The target is a CdiI immunity protein domain-containing protein from Streptomyces, and the sequence here may be a single domain of it. The site is mostly helical, taking in the N-terminus and a mix of charged and hydrophobic side chains.

Target sequence: MARIEHFRNFFRVHLDLERGYENTGELRPTLLSFSDSYVKLIREGFEQIMADDAFGPDEYERLTDIEFPDRETLHTYLRDMYDYLFNGAPEQPMPPGY

The binder is an antibody Fv with a heavy chain (HC) and a light chain (LC), each numbered sequentially.

Starting design: VH: QVQLVQSGAEVKKPGASVKVSCKASGYTFKVQYINWVRQAPGQGLEWMGWILPSAGSSDYAQKVQGRVTMTADTSTSTAYMDLRSLRSDDTAVYYCAREDLGLIISGMHVWGQGTTVTVSS VL: DIVMTQTPLSLSVTPGQPASISCKSSQSLLWNGDYTYLYWYLQKPGQPPQLLIYEVSNRFSGVPDRFSGSGSGTDFTLKISRVEAEDVGIYYCMQDIEDPYTFGQGTKVEIK

Predicted starting complex, target first:
Amino acid sequence: MARIEHFRNFFRVHLDLERGYENTGELRPTLLSFSDSYVKLIREGFEQIMADDAFGPDEYERLTDIEFPDRETLHTYLRDMYDYLFNGAPEQPMPPGY
Amino acid sequence: QVQLVQSGAEVKKPGASVKVSCKASGYTFKVQYINWVRQAPGQGLEWMGWILPSAGSSDYAQKVQGRVTMTADTSTSTAYMDLRSLRSDDTAVYYCAREDLGLIISGMHVWGQGTTVTVSS
Amino acid sequence: DIVMTQTPLSLSVTPGQPASISCKSSQSLLWNGDYTYLYWYLQKPGQPPQLLIYEVSNRFSGVPDRFSGSGSGTDFTLKISRVEAEDVGIYYCMQDIEDPYTFGQGTKVEIK
Repeated sequence: MARIEHFRNFFRVHLDLERGYENTGELRPTLLSFSDSYVKLIREGFEQIMADDAFGPDEYERLTDIEFPDRETLHTYLRDMYDYLFNGAPEQPMPPGY
Repeated sequence: QVQLVQSGAEVKKPGASVKVSCKASGYTFKVQYINWVRQAPGQGLEWMGWILPSAGSSDYAQKVQGRVTMTADTSTSTAYMDLRSLRSDDTAVYYCAREDLGLIISGMHVWGQGTTVTVSS
Repeated sequence: DIVMTQTPLSLSVTPGQPASISCKSSQSLLWNGDYTYLYWYLQKPGQPPQLLIYEVSNRFSGVPDRFSGSGSGTDFTLKISRVEAEDVGIYYCMQDIEDPYTFGQGTKVEIK
């Protein structure tokens, strides 16, 4: 499996529309149950895409089936998800759809 | 703008070791894979392995497993490739190449200028 | 290891004419019905390789639109619609769907 596919697969499996938000609050414990090296790969991949001006809603929807209205809304969500997963924020952010 | 600048040419005898450096300049992300690719004279490209500097993890091509060590110093943004027990067929130009974990763009999109290593008796 | 086979290995082109390079992989480069991990690099004389095309058909930043990639599964093509003098060099296809990354043998493109 290509290294980029490990990171893409995290979004496909854990942040998709059907599965990522059924049991809010379980995502961080699930991620942290993986190896330290995998957790670091995911953390650092998030840091990279949050700094990537070219990453936008179409690419995110391809992986997750979740539609964002614009790049700014998506990147705000990604920063909030990062803080939830890695910086101790207490609540998992929700994607738009409400 | 990110550039990769490699150390200068080396001439070695069989059985010696060589350590090639690859320094990133400009602003860089914390996360990036540094691949090492070599090219023997008149030949194609051969992937040698990668290092993820932030985690210190690496993996090597089977052909060089046991003879190569890839390391990084994140404080100086420098990756290193140490190849030991050199043989004449290790004569090549050695490239470092940066691969980012972007979800959109993939591939090795920043390359060093190359370091010529000549192994001769 | 995934074997990447390029044809032709050498190509001599009149300036302004099209060129086409084939790359075949020993197994599919399509992952999960989704992404295809096939790349094209150009190595100009005396230079390191440079990325031209990522994931079959996407031109990397700054690559002229006379370059196009196509294909699927195991069969891929790089086309140059009108070859120019600065296009001279050796073209490599590459896969990174699994380690080790492997390259085709290279196709040398020259102006005649």

Each variant is compared with the reference, the best design so far. All structures and binding effects are computed estimates that experiments would have to confirm.

## Variant 1: CDR-H1

How does predicted affinity change with HC Phe29→His?

It falls. HC Phe29 rests against target Ala51, and the variant cannot be placed reliably on the target. The more polar histidine may be a poorer partner for alanine's methyl group.

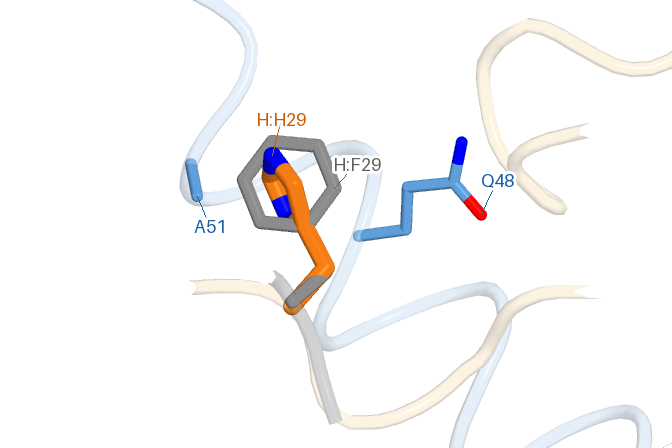
HC Phe29→His is overlaid on the reference pose near target Gln48 and Ala51, with the old side chain gray, the new one orange and target residues blue. Throughout, dashed lines are the polar contacts of just the one model drawn; a bond that most other predictions lack is treated as absent in the text.

## Variant 2: CDR-L3

Should LC Ile97→Ser bind better or worse than the reference?

Worse; predicted binding drops. LC Ile97 forms backbone-to-backbone hydrogen bonds with target Met1 and Ala2. Serine could make these too, and its pose is uncertain, so the contacts do not explain the loss.

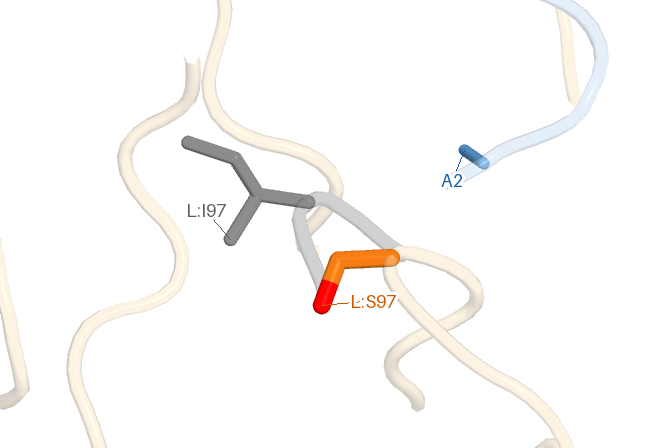
LC Ile97→Ser is shown beside target Ala2.

## Variant 3: CDR-L1

Were the binder to carry LC Tyr37→Gln, how would it fare?

Likely worse than the reference. LC Tyr37 lies against target Ile4 and hydrogen-bonds to Glu5 and Arg8. No dependable pose emerges, but glutamine probably cannot match both the ring's packing and the hydroxyl's reach.

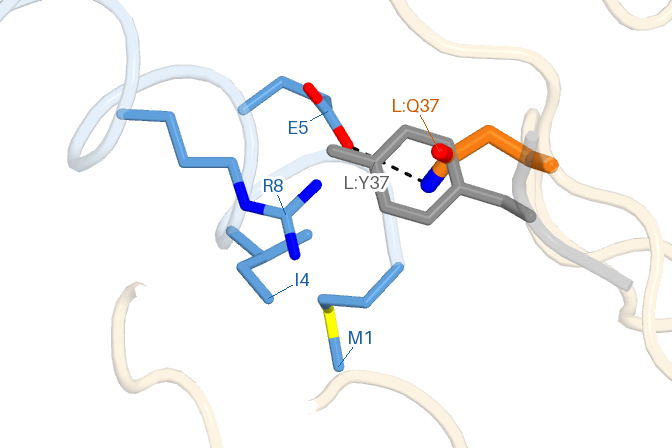
LC Tyr37→Gln is shown with target Met1, Ile4, Glu5 and Arg8.

## Variant 4: CDR-H1 and CDR-H3

Is binding gained or reduced with HC Val31→Ser/HC Asp100→Asn?

Reduced, by prediction. HC Val31 packs against target Glu44, and HC Asp100 against target Gln48. The variant gives up nonpolar surface and a negative charge; its placement is unresolved, and either mutation could be responsible.

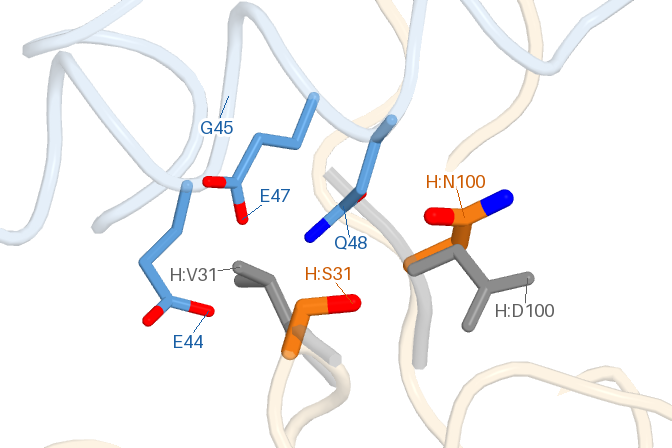
HC Val31→Ser/HC Asp100→Asn is shown near target Glu44 and Gln48.

## Variant 5: CDR-H1 and CDR-L1

Would HC Tyr33→Phe/LC Asn32→Gln make a stronger or weaker binder?

Stronger, as modelled, and both mutations enter the reference. HC Phe33 keeps tyrosine's contact with target Arg3 and adds Leu41, which may suit a ring without a hydroxyl. LC Asn32 only grazes target Arg12, and its replacement has no steady contact.

Target Ala2 also switches its backbone hydrogen bond from LC Ile97 to LC Asp96, which now packs against it. Neither mutation can be credited alone.

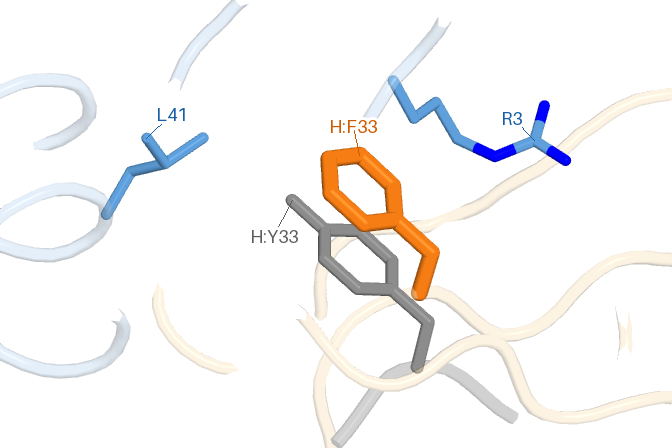
HC Tyr33→Phe is shown with target Arg3 and Leu41.

## Variant 6: CDR-H2 and CDR-L2

Is HC Ser54→Thr/LC Glu55→Asp expected to keep, gain or lose binding?

It is expected to lose a great deal. HC Ser54 hydrogen-bonds to target Glu44 and, through backbone, to Lys40, while LC Glu55 forms a salt bridge with target Arg8. The variant has no reliable pose. Threonine's extra methyl may crowd its neighbours, or the shorter aspartate may fall short of the arginine.

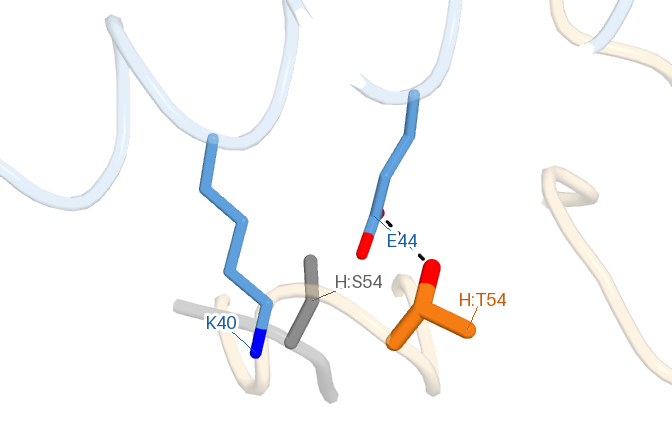
HC Ser54→Thr is shown with target Lys40 and Glu44.

## Variant 7: CDR-H3

What happens to predicted affinity with HC Asp100→Asn alone?

It falls. Asparagine packs against target Gln48, which aspartate only brushes in this reference, and LC Ile97 regains its bond to target Ala2. However, packing is lost between HC Leu101 and target Phe7, and between LC Asp96 and target Ala2. Those losses, or the missing charge, may outweigh the closer local contact.

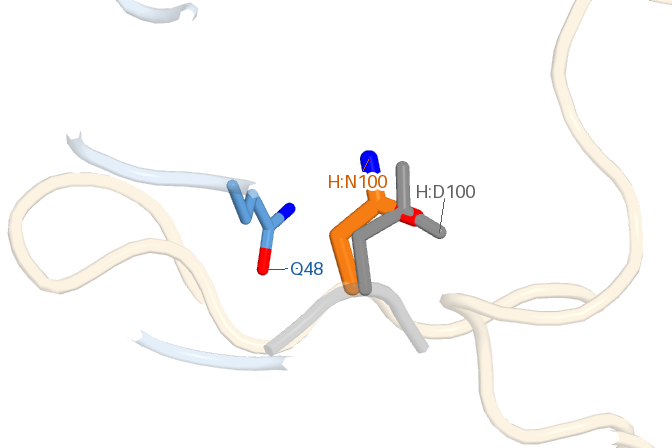
HC Asp100→Asn is shown beside target Gln48.

## Variant 8: CDR-H3 and CDR-L3

Does HC Leu103→Val/LC Tyr101→His bind better or worse than the reference?

Far worse; predicted binding drops sharply. HC Leu103 nestles among target Phe7, Arg8, Phe11, Ile49, Phe55 and Leu63, with a backbone hydrogen bond to Arg8. LC Tyr101 packs against and hydrogen-bonds to target Arg3. The new arrangement is uncertain, but valine may underfill the hydrophobic pocket, and histidine may lack tyrosine's reach.

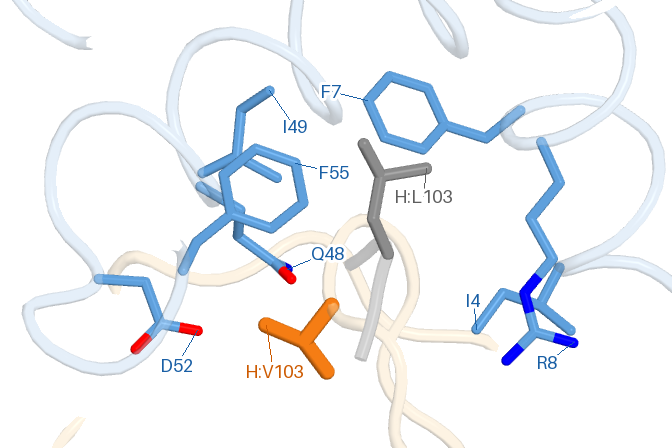
HC Leu103→Val is shown among target Phe7, Arg8, Ile49 and Phe55.

## Variant 9: CDR-H1 and CDR-H3

How would a binder carrying HC Asn35→Gln/HC Gly102→Ile fare?

Likely far worse than the reference. HC Asn35 hydrogen-bonds to target Arg3, and HC Gly102 skims target Ile4, Phe7, Gln48 and Ile49. No trustworthy pose results. A longer amide could misalign the hydrogen bond, or bulky isoleucine could overfill the space beside glycine.

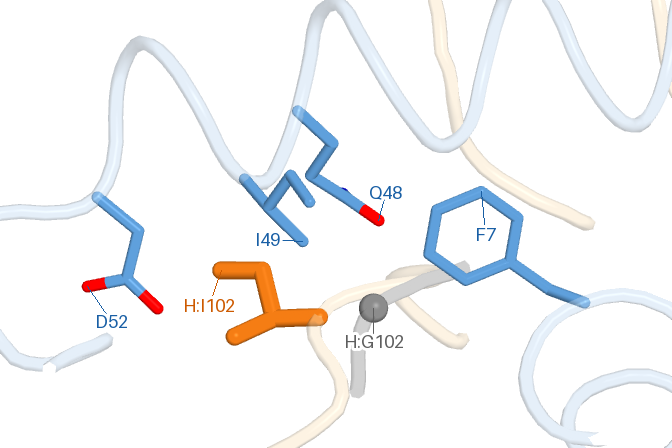
HC Gly102→Ile is shown with target Phe7, Gln48, Ile49 and Asp52.

## Variant 10: CDR-H1

With HC Lys30→Arg/HC Gln32→Tyr, is binding gained or reduced?

Greatly reduced, by prediction. HC Lys30 and HC Gln32 make only glancing contact with target Glu44 and Gln48, respectively, and the variant's position is unresolved. Such light contacts do not explain so large a loss.

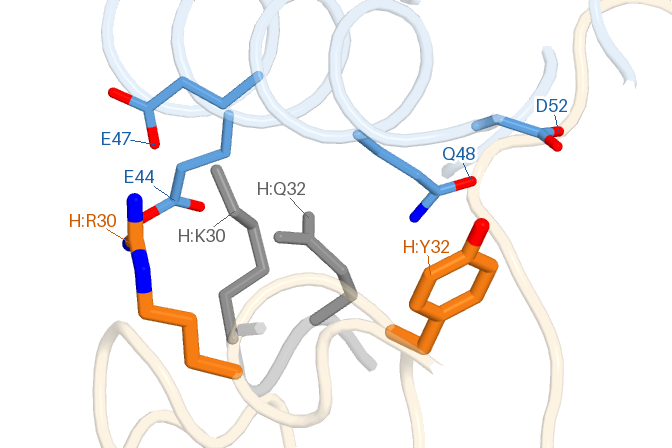
HC Lys30→Arg/HC Gln32→Tyr is shown near target Glu44, Glu47, Gln48 and Asp52.

## Variant 11: CDR-H3

If HC Gly102→Ser were made, would the binder be stronger or weaker?

Stronger, as computed, and this becomes the reference. Serine keeps glycine's light touch on target Ile4, Phe7 and Gln48, though not Ile49, so no new contact explains the gain. It may steady the loop while remaining small enough for a space where isoleucine might not fit.

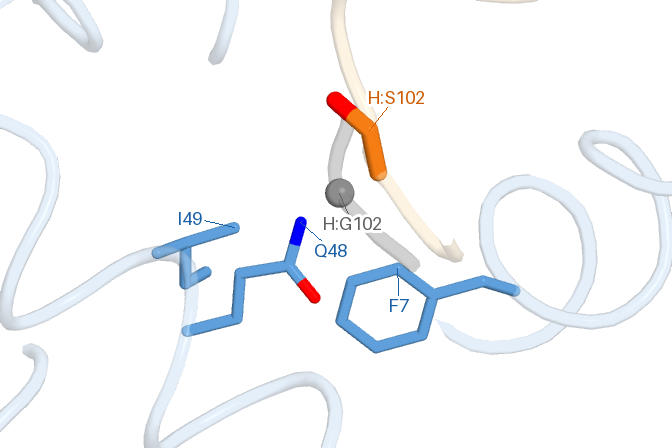
HC Gly102→Ser is shown with target Phe7, Gln48 and Ile49.

## Variant 12: CDR-H3 and CDR-L3

Should HC Ile104→Pro/LC Asp99→Glu keep, gain or lose binding?

It is predicted to lose heavily. HC Ile104 sits against target Phe55 and Glu59 and has a backbone hydrogen bond with Arg8, while LC Asp99 forms a salt bridge with target Arg3. The variant cannot be positioned with confidence. Proline lacks a backbone NH and may distort the loop, though the longer glutamate could also contribute.

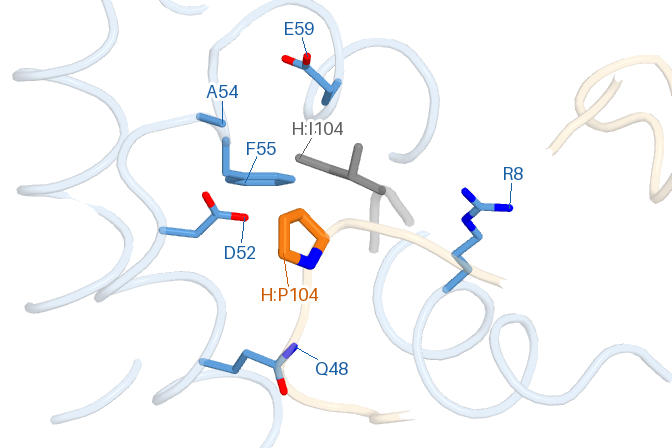
HC Ile104→Pro is overlaid on the reference pose near target Arg8, Phe55 and Glu59.

## Variant 13: CDR-H2

How does predicted affinity respond to HC Ser57→Leu?

It rises, and the mutation joins the reference. Serine has no lasting target contact, whereas leucine reaches target Ser37. The longer nonpolar side chain probably extends the packing surface along that helix.

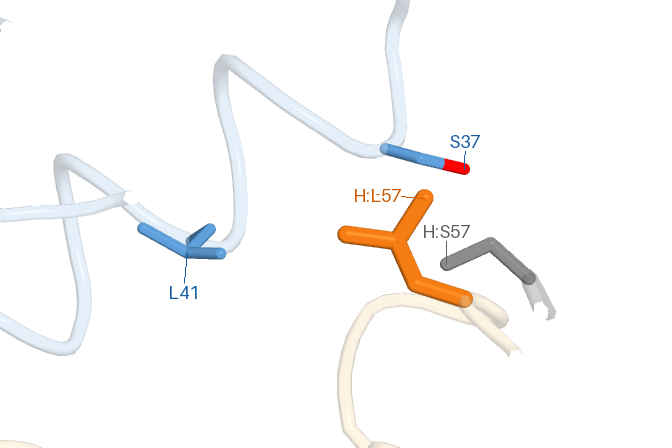
HC Ser57→Leu is shown with target Ser37 and Leu41.

## Variant 14: CDR-L1

Would LC Tyr35→Glu bind better or worse than the reference?

Neither; predicted binding is about the same, and the reference keeps tyrosine. Its ring lies against target Arg8, Arg62 and Leu63. Glutamate instead forms a salt bridge with target Arg12, against which LC Asp34 now also packs. The new pairing appears to offset the lost ring contacts.

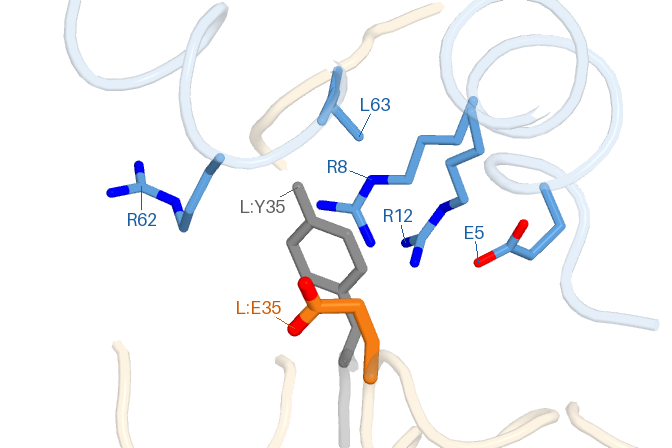
LC Tyr35→Glu is shown with target Arg8, Arg12, Arg62 and Leu63.

## Variant 15: CDR-L3

Were the binder to carry LC Asp96→Ser, how would it compare?

Likely far worse than the reference. LC Asp96 forms a salt bridge with target Arg3 and holds Ala2 by packing and a backbone hydrogen bond. Serine merely grazes Ala2, and HC Asn35, Trp50 and Leu52 lose their packing against target Arg3, His6 and Leu41, respectively.

LC Asp99 picks up a salt bridge to target Arg3, LC Ile97 bonds to target Ala2, and HC Ile104 meets target Ala54. These gains apparently cannot replace a well-placed aspartate.

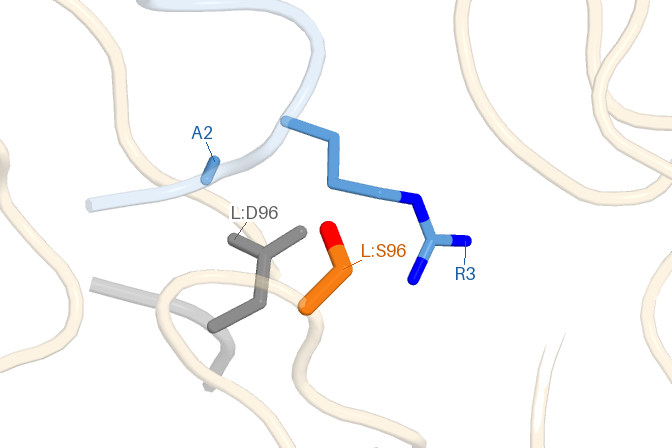
LC Asp96→Ser is shown with target Ala2 and Arg3.

## The resulting design

The best design carries HC Tyr33→Phe/HC Ser57→Leu/HC Gly102→Ser/LC Asn32→Gln. It is predicted to bind far better than the starting design, with moderate confidence in the modelled interface.

Final design: VH: QVQLVQSGAEVKKPGASVKVSCKASGYTFKVQFINWVRQAPGQGLEWMGWILPSAGLSDYAQKVQGRVTMTADTSTSTAYMDLRSLRSDDTAVYYCAREDLSLIISGMHVWGQGTTVTVSS VL: DIVMTQTPLSLSVTPGQPASISCKSSQSLLWQGDYTYLYWYLQKPGQPPQLLIYEVSNRFSGVPDRFSGSGSGTDFTLKISRVEAEDVGIYYCMQDIEDPYTFGQGTKVEIK

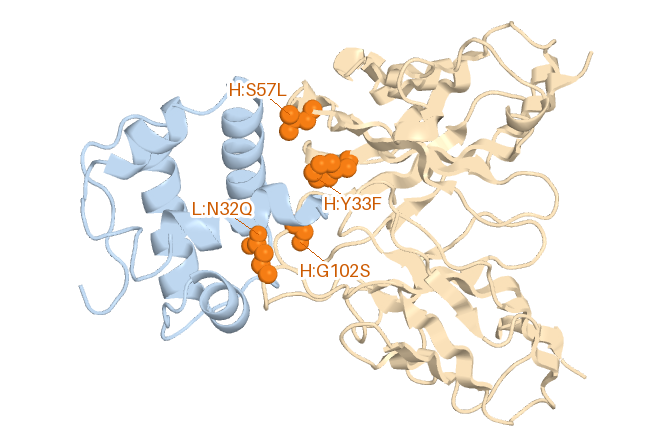
The whole complex is shown with the target pale blue, the binder pale orange and side chains that differ from the start as orange spheres.

## What the target favors

The predictions favor acidic and aromatic side chains around the target's N-terminal arginines. Target Arg3 pairs with LC Asp96 and HC Glu99, surrounded by HC Phe33, HC Asn35, HC Trp50 and LC Tyr101. Target Arg8 meets LC Glu55 and LC Tyr37. Among these, single mutations support LC Asp96 and LC Tyr37 most directly.

In the modelled complex, HC Leu101, Leu103 and Ile104 supply the aliphatic bulk for the target's hydrophobic patch. Small serine is favored at HC 102, leucine at HC 57, phenylalanine at HC 29 and isoleucine at LC 97, while LC 35 accepts tyrosine or glutamate.

The predictions argue against neutralizing LC Asp96 or HC Asp100. Less certainly, because the mutations come in pairs, they disfavor shortening HC Leu103 or LC Glu55, enlarging the side chains at HC 30 and 32, and placing a bulky residue at HC 102 or proline at HC 104.